The target is a helix-turn-helix transcriptional regulator from Larkinella.

Target sequence: MNPFQSVAVRDHTVLKLWGQIEQNIDNPDLSVTDLLESAAMSRTNLYRRLTAKTGMSATAFIRYVRLTKARDLLLDQTDLTISEIAFSVGFNSLSYFTKRFTEVFGVCPRRYQETHELKPLSEHPFKFLEHALKG

Starting nanobody, numbered sequentially along the chain: QVQLQESGGGLVQAGGSLRLSCAASGRTSSIGFIAWFRQTPGKEREFVAAISVTSEFTLYADSVKGRLTISRGNAKNTVSLQMNVLKPDDTAVYYCAAIDIKGGGEIDYWGQGTQVTVSS

A model of the two together, with the target as the first chain:
Amino acid sequence: MNPFQSVAVRDHTVLKLWGQIEQNIDNPDLSVTDLLESAAMSRTNLYRRLTAKTGMSATAFIRYVRLTKARDLLLDQTDLTISEIAFSVGFNSLSYFTKRFTEVFGVCPRRYQETHELKPLSEHPFKFLEHALKG
Amino acid sequence: QVQLQESGGGLVQAGGSLRLSCAASGRTSSIGFIAWFRQTPGKEREFVAAISVTSEFTLYADSVKGRLTISRGNAKNTVSLQMNVLKPDDTAVYYCAAIDIKGGGEIDYWGQGTQVTVSS
Repeated sequence: MNPFQSVAVRDHTVLKLWGQIEQNIDNPDLSVTDLLESAAMSRTNLYRRLTAKTGMSATAFIRYVRLTKARDLLLDQTDLTISEIAFSVGFNSLSYFTKRFTEVFGVCPRRYQETHELKPLSEHPFKFLEHALKG
Repeated sequence: QVQLQESGGGLVQAGGSLRLSCAASGRTSSIGFIAWFRQTPGKEREFVAAISVTSEFTLYADSVKGRLTISRGNAKNTVSLQMNVLKPDDTAVYYCAAIDIKGGGEIDYWGQGTQVTVSS
């Protein structure tokens, strides 16, 4: 048994937080405080759990969830502009969205929309998230 | 106030396929994920797969990746687990679970389970 299986089975905080973010994804004002209230925990405890399980700060985790939704929308919502997609998942700036999307997925949003392919070159927190949630 | 109903279990020969279904009903507005776990006698429940109720985001245990596929059904809060190339080691009771985005700690809702038996 790898050391993360027992923890993941007993503590599904990451999935709870992921779901909270998804249900409020278009709200650019969604904050760490909102997550603390929903998770019923202290700021210190939330930070420790997120860092241990995902390697991300709370702000980075919110951004990652938003980028993951945008990735889906880029292929599913072909009638929307890339800017409209970025704003629909809570970004305030297309240039910032494009930068962060490219950092996580290895290709810019337009290229992904055209080719349906991501670059497998980026190591990113998603890999750690899978390990944190494996029972 | 969420009820989960699994279906689709049964006996199948090794190499075969099964499709499990889970339907969630009741007050589901705060459910963020629906997941599958499995359990053999004398062991803890093992995570199998999870899917977001609002997006296409999915997670899989390494032991099932490539053979099992979780997907949302056509009905709201219905998920399926397509199980291919089944092995005797996949024999277990499969539980559906619903993960509430509110509150802390443990998974809040479990189904009754459905038996999957894979014979040699």

All structures and outcomes here come from computed predictions of the interface, not from measurements of binding.

## Step 1: Ile31Arg

What does Ile31Arg, in the nanobody's CDR1, do to the starting design, our first baseline?

Result: Predicted affinity falls sharply. Ile31 only grazes the target's Gln23, and with arginine the complex can no longer be modelled reliably. A long, charged side chain may be hard to accommodate here, though that light contact does not explain so large a loss.

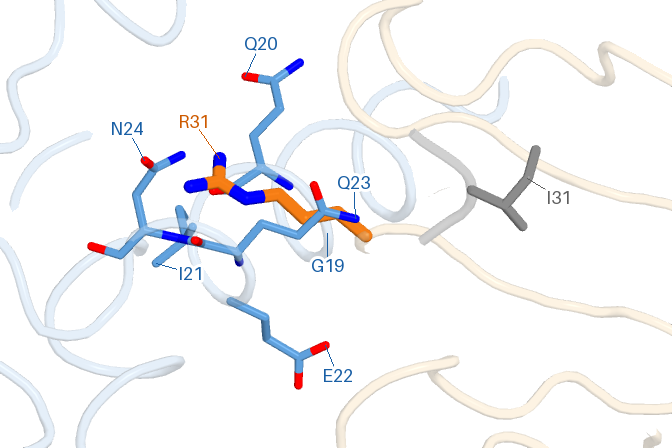
Ile31Arg laid onto the baseline pose near Gln23, with the old side chain gray, the new one orange and target residues blue. Dashes in these pictures mark polar contacts in a single prediction; the text follows the consensus of the predictions, so the two can differ.

## Step 2: Ile101Pro

How does CDR3 respond to Ile101Pro?

Result: The mutation is predicted to weaken binding greatly. Ile101 rests against the target's Gly19, Gln20 and Gln23, and its backbone hydrogen-bonds to Gln20. The proline variant has no dependable binding geometry, perhaps because the ring constrains the loop and removes a backbone NH.

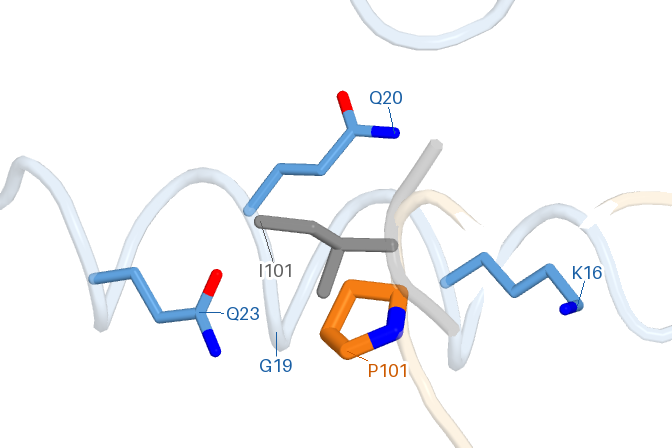
Ile101Pro with the target's Lys16, Gly19, Gln20 and Gln23.

## Step 3: Ile99Glu

What happens when Ile99Glu puts a charge into CDR3?

Result: Predicted affinity drops steeply. Ile99 makes a hydrophobic contact with the target's Leu15, while the glutamate variant cannot be placed with confidence. Burying a carboxylate against leucine is probably costly, even with the target's Lys16 nearby.

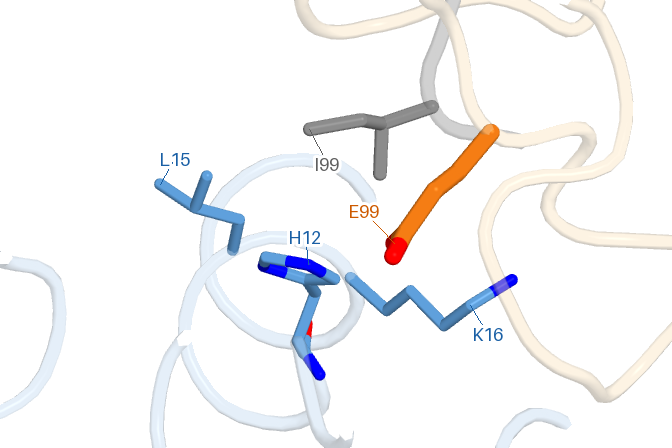
Ile99Glu laid onto the baseline pose beside the target's His12, Leu15 and Lys16.

## Step 4: Ile101Gly

What about Ile101Gly, at the CDR3 position from step 2?

Result: Binding is predicted to be much weaker, and no trustworthy complex emerges. Glycine keeps the backbone NH but has no side chain to cover the target's Gly19, Gln20 and Gln23. That suggests the side chain itself matters, for contact or for steadying the loop.

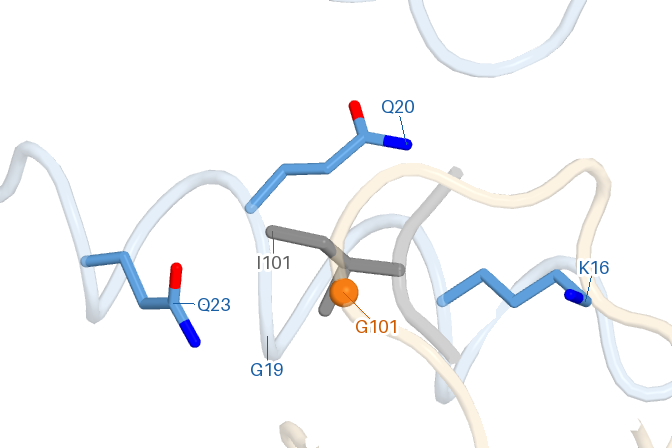
Ile101Gly laid onto the baseline pose by the target's Gly19, Gln20 and Gln23.

## Step 5: Glu56Ser

How does Glu56Ser, in CDR2, compare with the baseline?

Result: It is predicted to strengthen binding. Glu56 merely brushes the target's Asp72, an acid beside an acid. Serine hydrogen-bonds to the target's Arg71 and Asp72, and its backbone also bonds to Asp72. The gain plausibly comes from trading charge repulsion for a short hydroxyl side chain that suits both partners.

Elsewhere, the nanobody's Leu59 and Ile99 pick up the target's Phe4 and Lys16 respectively, while its Phe57 leaves the target's Leu129. Glu56Ser joins the baseline.

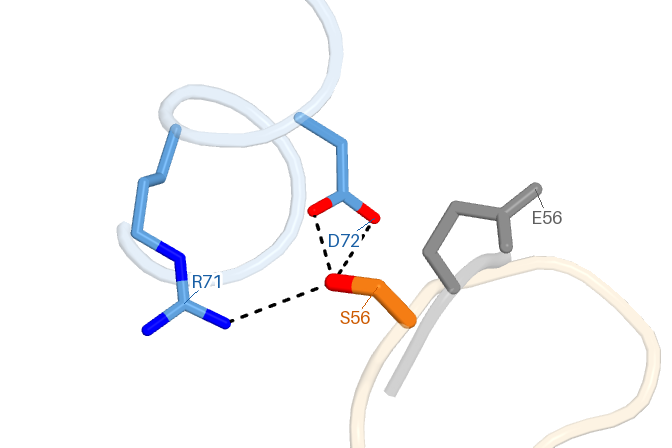
Glu56Ser with the target's Arg71 and Asp72.

## Step 6: Ile107Glu

What is the effect of Ile107Glu in CDR3?

Result: Predicted affinity falls a long way. Ile107 lies against the target's His12, but glutamate finds no lasting partner. The nanobody moves, and although its Asp108 gains a hydrogen bond to His12, its Ser29 and Lys102 lose backbone bonds to the target's Gln23 and Lys16. The histidine ring seems to prefer a nonpolar neighbour at 107.

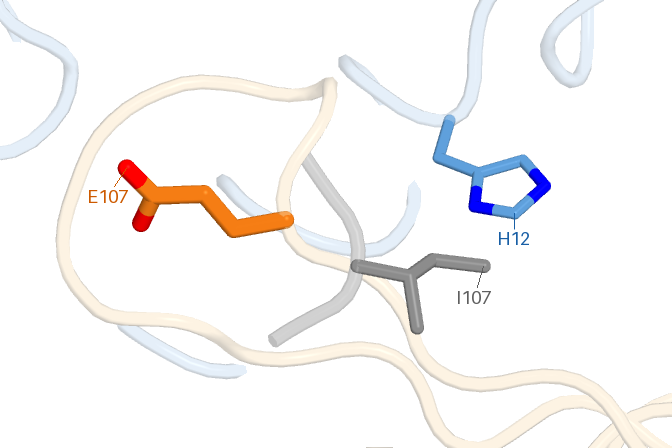
Ile107Glu beside the target's His12.

## Step 7: Gly103Leu

What comes of adding a side chain to CDR3 with Gly103Leu?

Result: Predicted affinity is essentially unchanged, so glycine stays. Gly103 skims the target's Lys16 and Ser38, whereas leucine settles against Ser38, Ala39 and Ala40. The nanobody repositions, gaining some contacts elsewhere and losing the one between its Leu59 and the target's Phe4. Extra contact does not automatically improve the prediction.

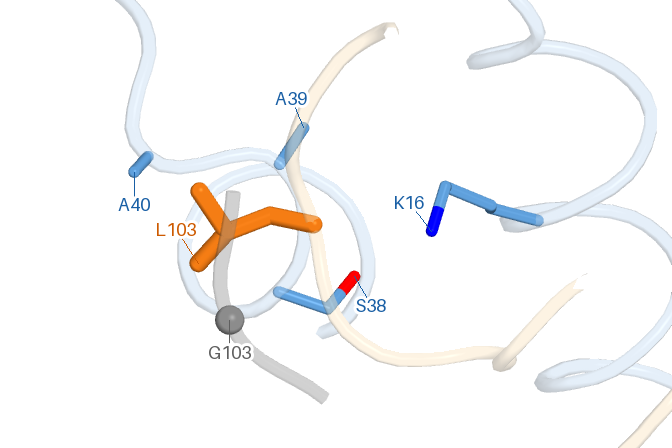
Gly103Leu with the target's Lys16, Ser38, Ala39 and Ala40.

## Step 8: Thr54Gly

And what of removing a side chain from CDR2 with Thr54Gly?

Result: Predicted affinity rises. Thr54 hydrogen-bonds to the target's Glu22 and, through its backbone, to Lys69. Glycine bonds to both with backbone alone. Threonine branches at its first side-chain carbon, the beta carbon, and removing that constraint may let the loop sit more comfortably.

The binding geometry adjusts too: the nanobody's Phe47 meets the target's Leu133, and its Leu59 trades the target's Phe4 for Leu129 and Glu130. The baseline now carries Thr54Gly + Glu56Ser.

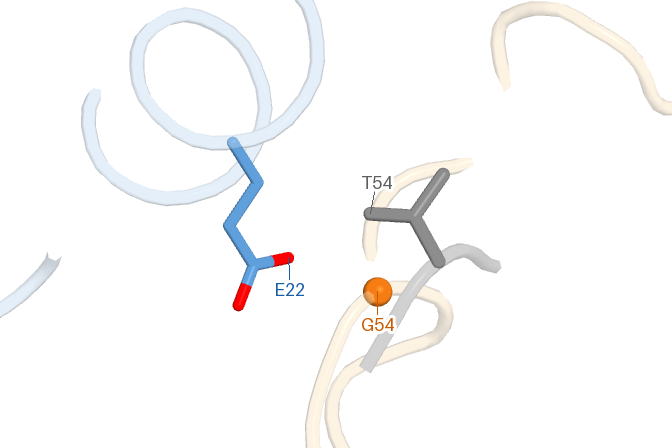
Thr54Gly next to the target's Glu22.

## Step 9: Ile99Leu

How does swapping isomers with Ile99Leu affect CDR3?

Result: Predicted binding holds level, and Ile99 is retained. Leucine keeps isoleucine's contacts with the target's Leu15 and Lys16 and also reaches His12. Set beside the glutamate in step 3, this suggests that hydrophobic character matters more here than exact shape.

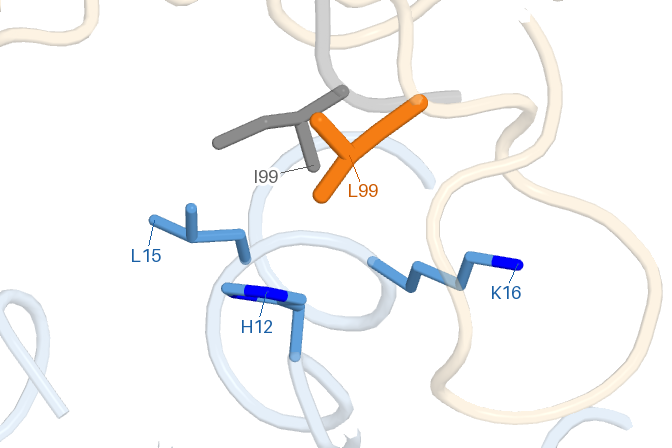
Ile99Leu with the target's His12, Leu15 and Lys16.

## Step 10: Ser52Gly

What does Ser52Gly do in CDR2?

Result: This mutation is predicted to weaken binding substantially. Ser52 hydrogen-bonds to the target's Glu22, and glycine makes no consistent contact in its place. The nanobody's Gly54 also loses its backbone bond to Glu22, so the serine hydroxyl probably helps organize the loop around that carboxylate.

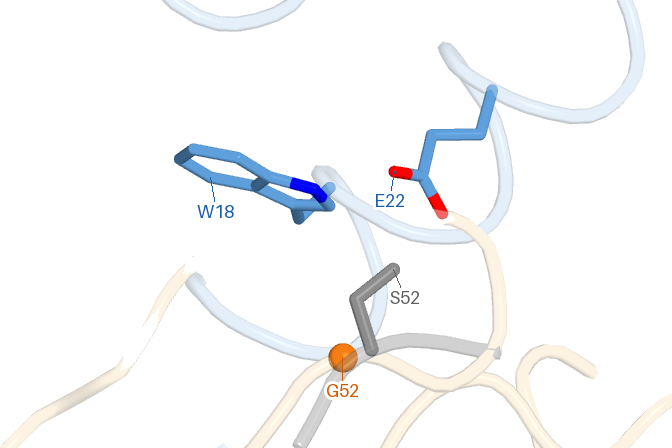
Ser52Gly with the target's Trp18 and Glu22.

## Step 11: Glu106Asp

What follows from shortening a CDR3 acid with Glu106Asp?

Result: Predicted affinity stays about where it is, and so does the baseline. Glutamate has only glancing contact with the target's His12 and Lys16. Aspartate is similarly peripheral, brushing Arg10 as well. Neither forms a salt bridge, which may be why length matters little.

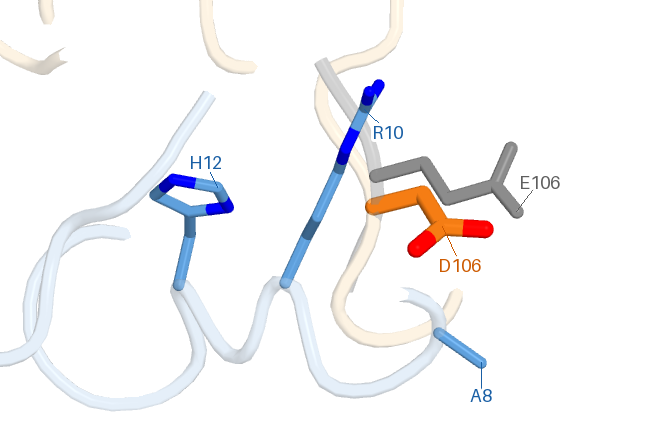
Glu106Asp near the target's Ala8, Arg10 and His12.

## Step 12: Lys102Phe

How does the design take Lys102Phe, a change from charged to aromatic in CDR3?

Result: The predicted effect on binding is negligible, and lysine remains. Both residues hydrogen-bond to the target's Lys16 through the backbone, so the side chain appears to contribute little.

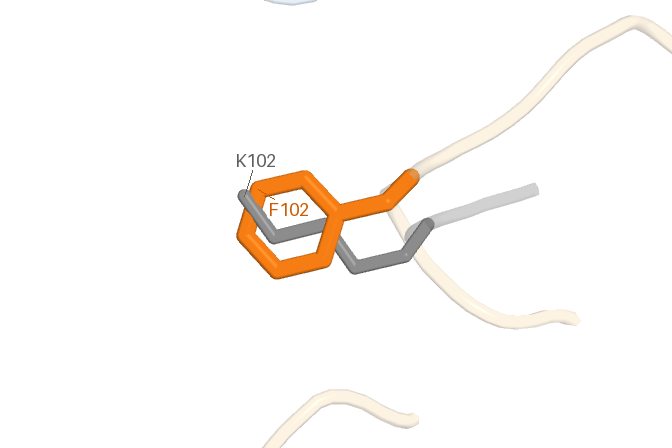
Lys102Phe, with no target residue close enough to be drawn.

## Step 13: Leu59Phe

What does a larger hydrophobic residue do in CDR2, with Leu59Phe?

Result: It is predicted to weaken binding. Leu59 nestles against the target's Phe126, Leu129 and Glu130. Phenylalanine keeps the latter two but exchanges Phe126 for Leu133. The flat, rigid ring may fit this patch less well than leucine does.

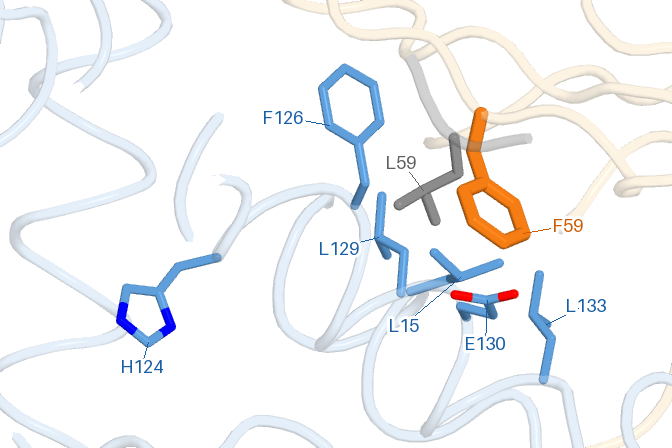
Leu59Phe with the target's Phe126, Leu129, Glu130 and Leu133.

## Step 14: Ser55Ala

How much does Ser55Ala change things in CDR2?

Result: Predicted affinity falls heavily. Ser55 hydrogen-bonds to the target's Glu22, and the alanine variant yields no reliable bound structure. Only a hydroxyl has been removed, which points to that bond as an anchor.

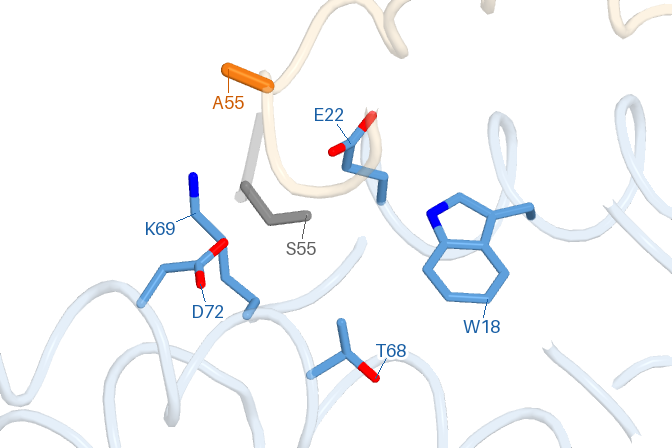
Ser55Ala among the target's Trp18, Glu22, Thr68, Lys69 and Asp72.

## Step 15: Gly54Ile

Back in CDR2, how does Gly54Ile fare?

Result: Much weaker binding is predicted. Isoleucine leans on the target's Glu22 and Gln23 but lacks glycine's backbone bonds to Glu22 and Lys69. The nanobody's Gly105 also loses a backbone bond to the target's His12. Like threonine, isoleucine is beta-branched, a shape that may hinder this loop, and it has no hydroxyl to compensate.

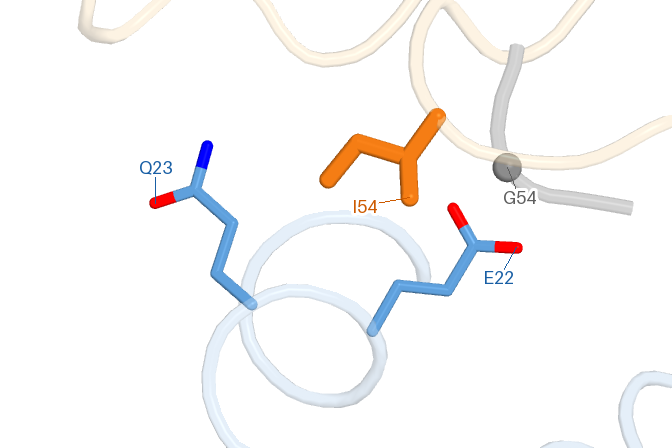
Gly54Ile against the target's Glu22 and Gln23.

## Step 16: Gly32Thr

Where does Gly32Thr, in CDR1, leave the design?

Result: Predicted affinity falls. Gly32 just skirts the target's Gly19 and Glu22, while threonine hydrogen-bonds to the backbone of Leu15 and Gly19. However, the nanobody is displaced, and its Ile101 and Gly105 lose backbone bonds to the target's Gln20 and His12. The new bonds seem to cost more than they return.

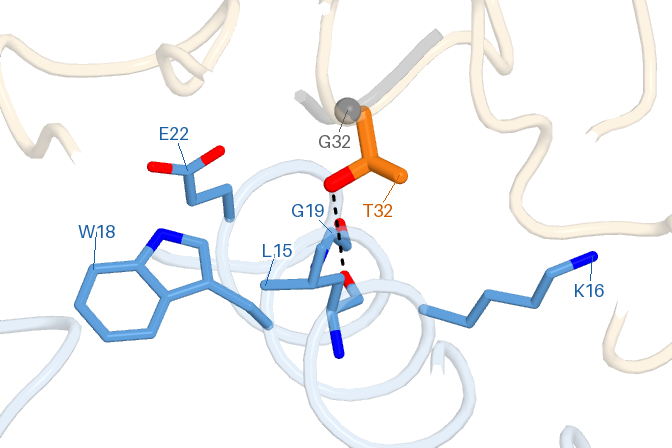
Gly32Thr with the target's Leu15, Gly19 and Glu22.

## Step 17: Ile101Val

What happens when Ile101Val trims CDR3 by one carbon?

Result: There is no appreciable change in predicted affinity, and isoleucine is kept. Valine preserves the contacts with the target's Gly19, Gln20 and Gln23, along with the backbone bond to Gln20. Unlike proline or glycine, it offers both a branched nonpolar side chain and a free NH, which is apparently enough.

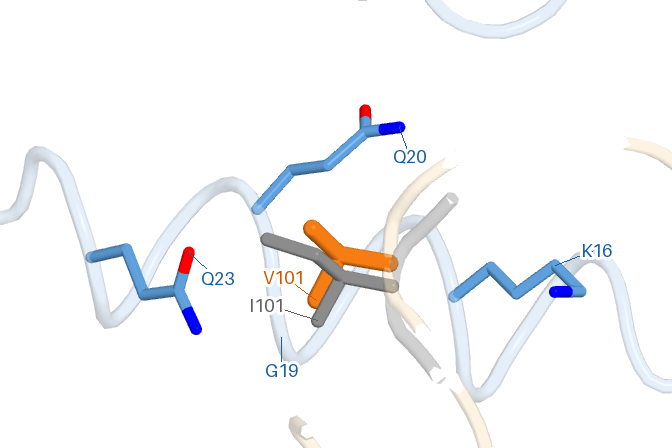
Ile101Val with the target's Gly19, Gln20 and Gln23.

## Step 18: Gly54Arg

How does Gly54Arg, a long, charged substitution in CDR2, compare?

Result: Predicted binding is about equal, so Gly54 stays. Arginine lies along the target's Glu22 and Gln23 and keeps the backbone bond to Lys69. The backbone bond to Glu22 goes, as does a salt bridge between the nanobody's Lys65 and the target's Glu130. Since this large residue is tolerated, the trouble with threonine and isoleucine is more likely beta branching than size.

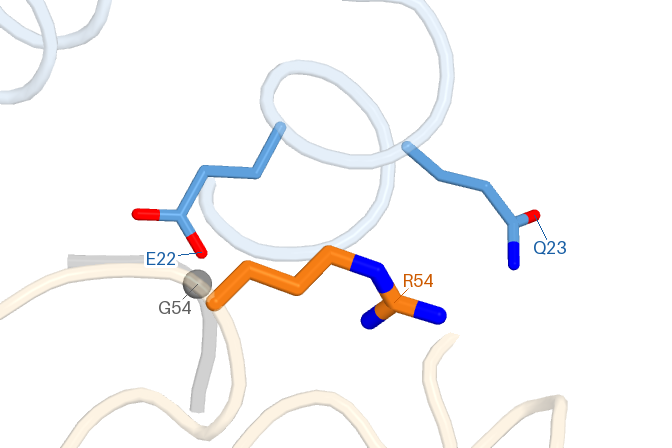
Gly54Arg alongside the target's Glu22 and Gln23.

## What the target wants

The best design carries Thr54Gly + Glu56Ser. It is predicted to bind much more strongly than the starting nanobody, with a confidently modelled interface.

Final sequence: QVQLQESGGGLVQAGGSLRLSCAASGRTSSIGFIAWFRQTPGKEREFVAAISVGSSFTLYADSVKGRLTISRGNAKNTVSLQMNVLKPDDTAVYYCAAIDIKGGGEIDYWGQGTQVTVSS

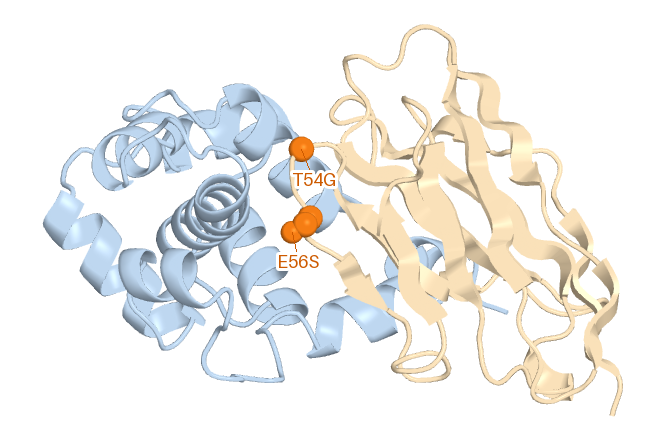
The final complex, with the target pale blue, the nanobody pale orange and the side chains that differ from the start as orange spheres.

In CDR2, the predictions favor a hydrogen-bonding cluster: Ser52 and Ser55 offer hydroxyls to the target's Glu22, and Ser56 meets its Arg71 and Asp72. Position 54 does well with glycine or arginine, apparently because neither is beta-branched.

They also favor aliphatic side chains at the nonpolar contacts. Position 99 takes isoleucine or leucine against the target's Leu15, position 101 takes isoleucine or valine over its Gly19, Gln20 and Gln23, and Ile107 covers its His12. Leucine suits position 59, beside the target's Phe126 and Leu129. The nanobody's Phe33, Phe47 and Phe57 add aromatic contacts and its Glu44, Lys65 and Asp108 add salt bridges, though none of these is tested by mutation.

Positions 102, 103 and 106 tolerate the substitutions tried, without predicted gain. The predictions argue against removing the hydroxyl at 52 or 55, glutamate at 56, 99 or 107, proline or glycine at 101, phenylalanine at 59, and larger CDR1 residues such as arginine at 31 or threonine at 32.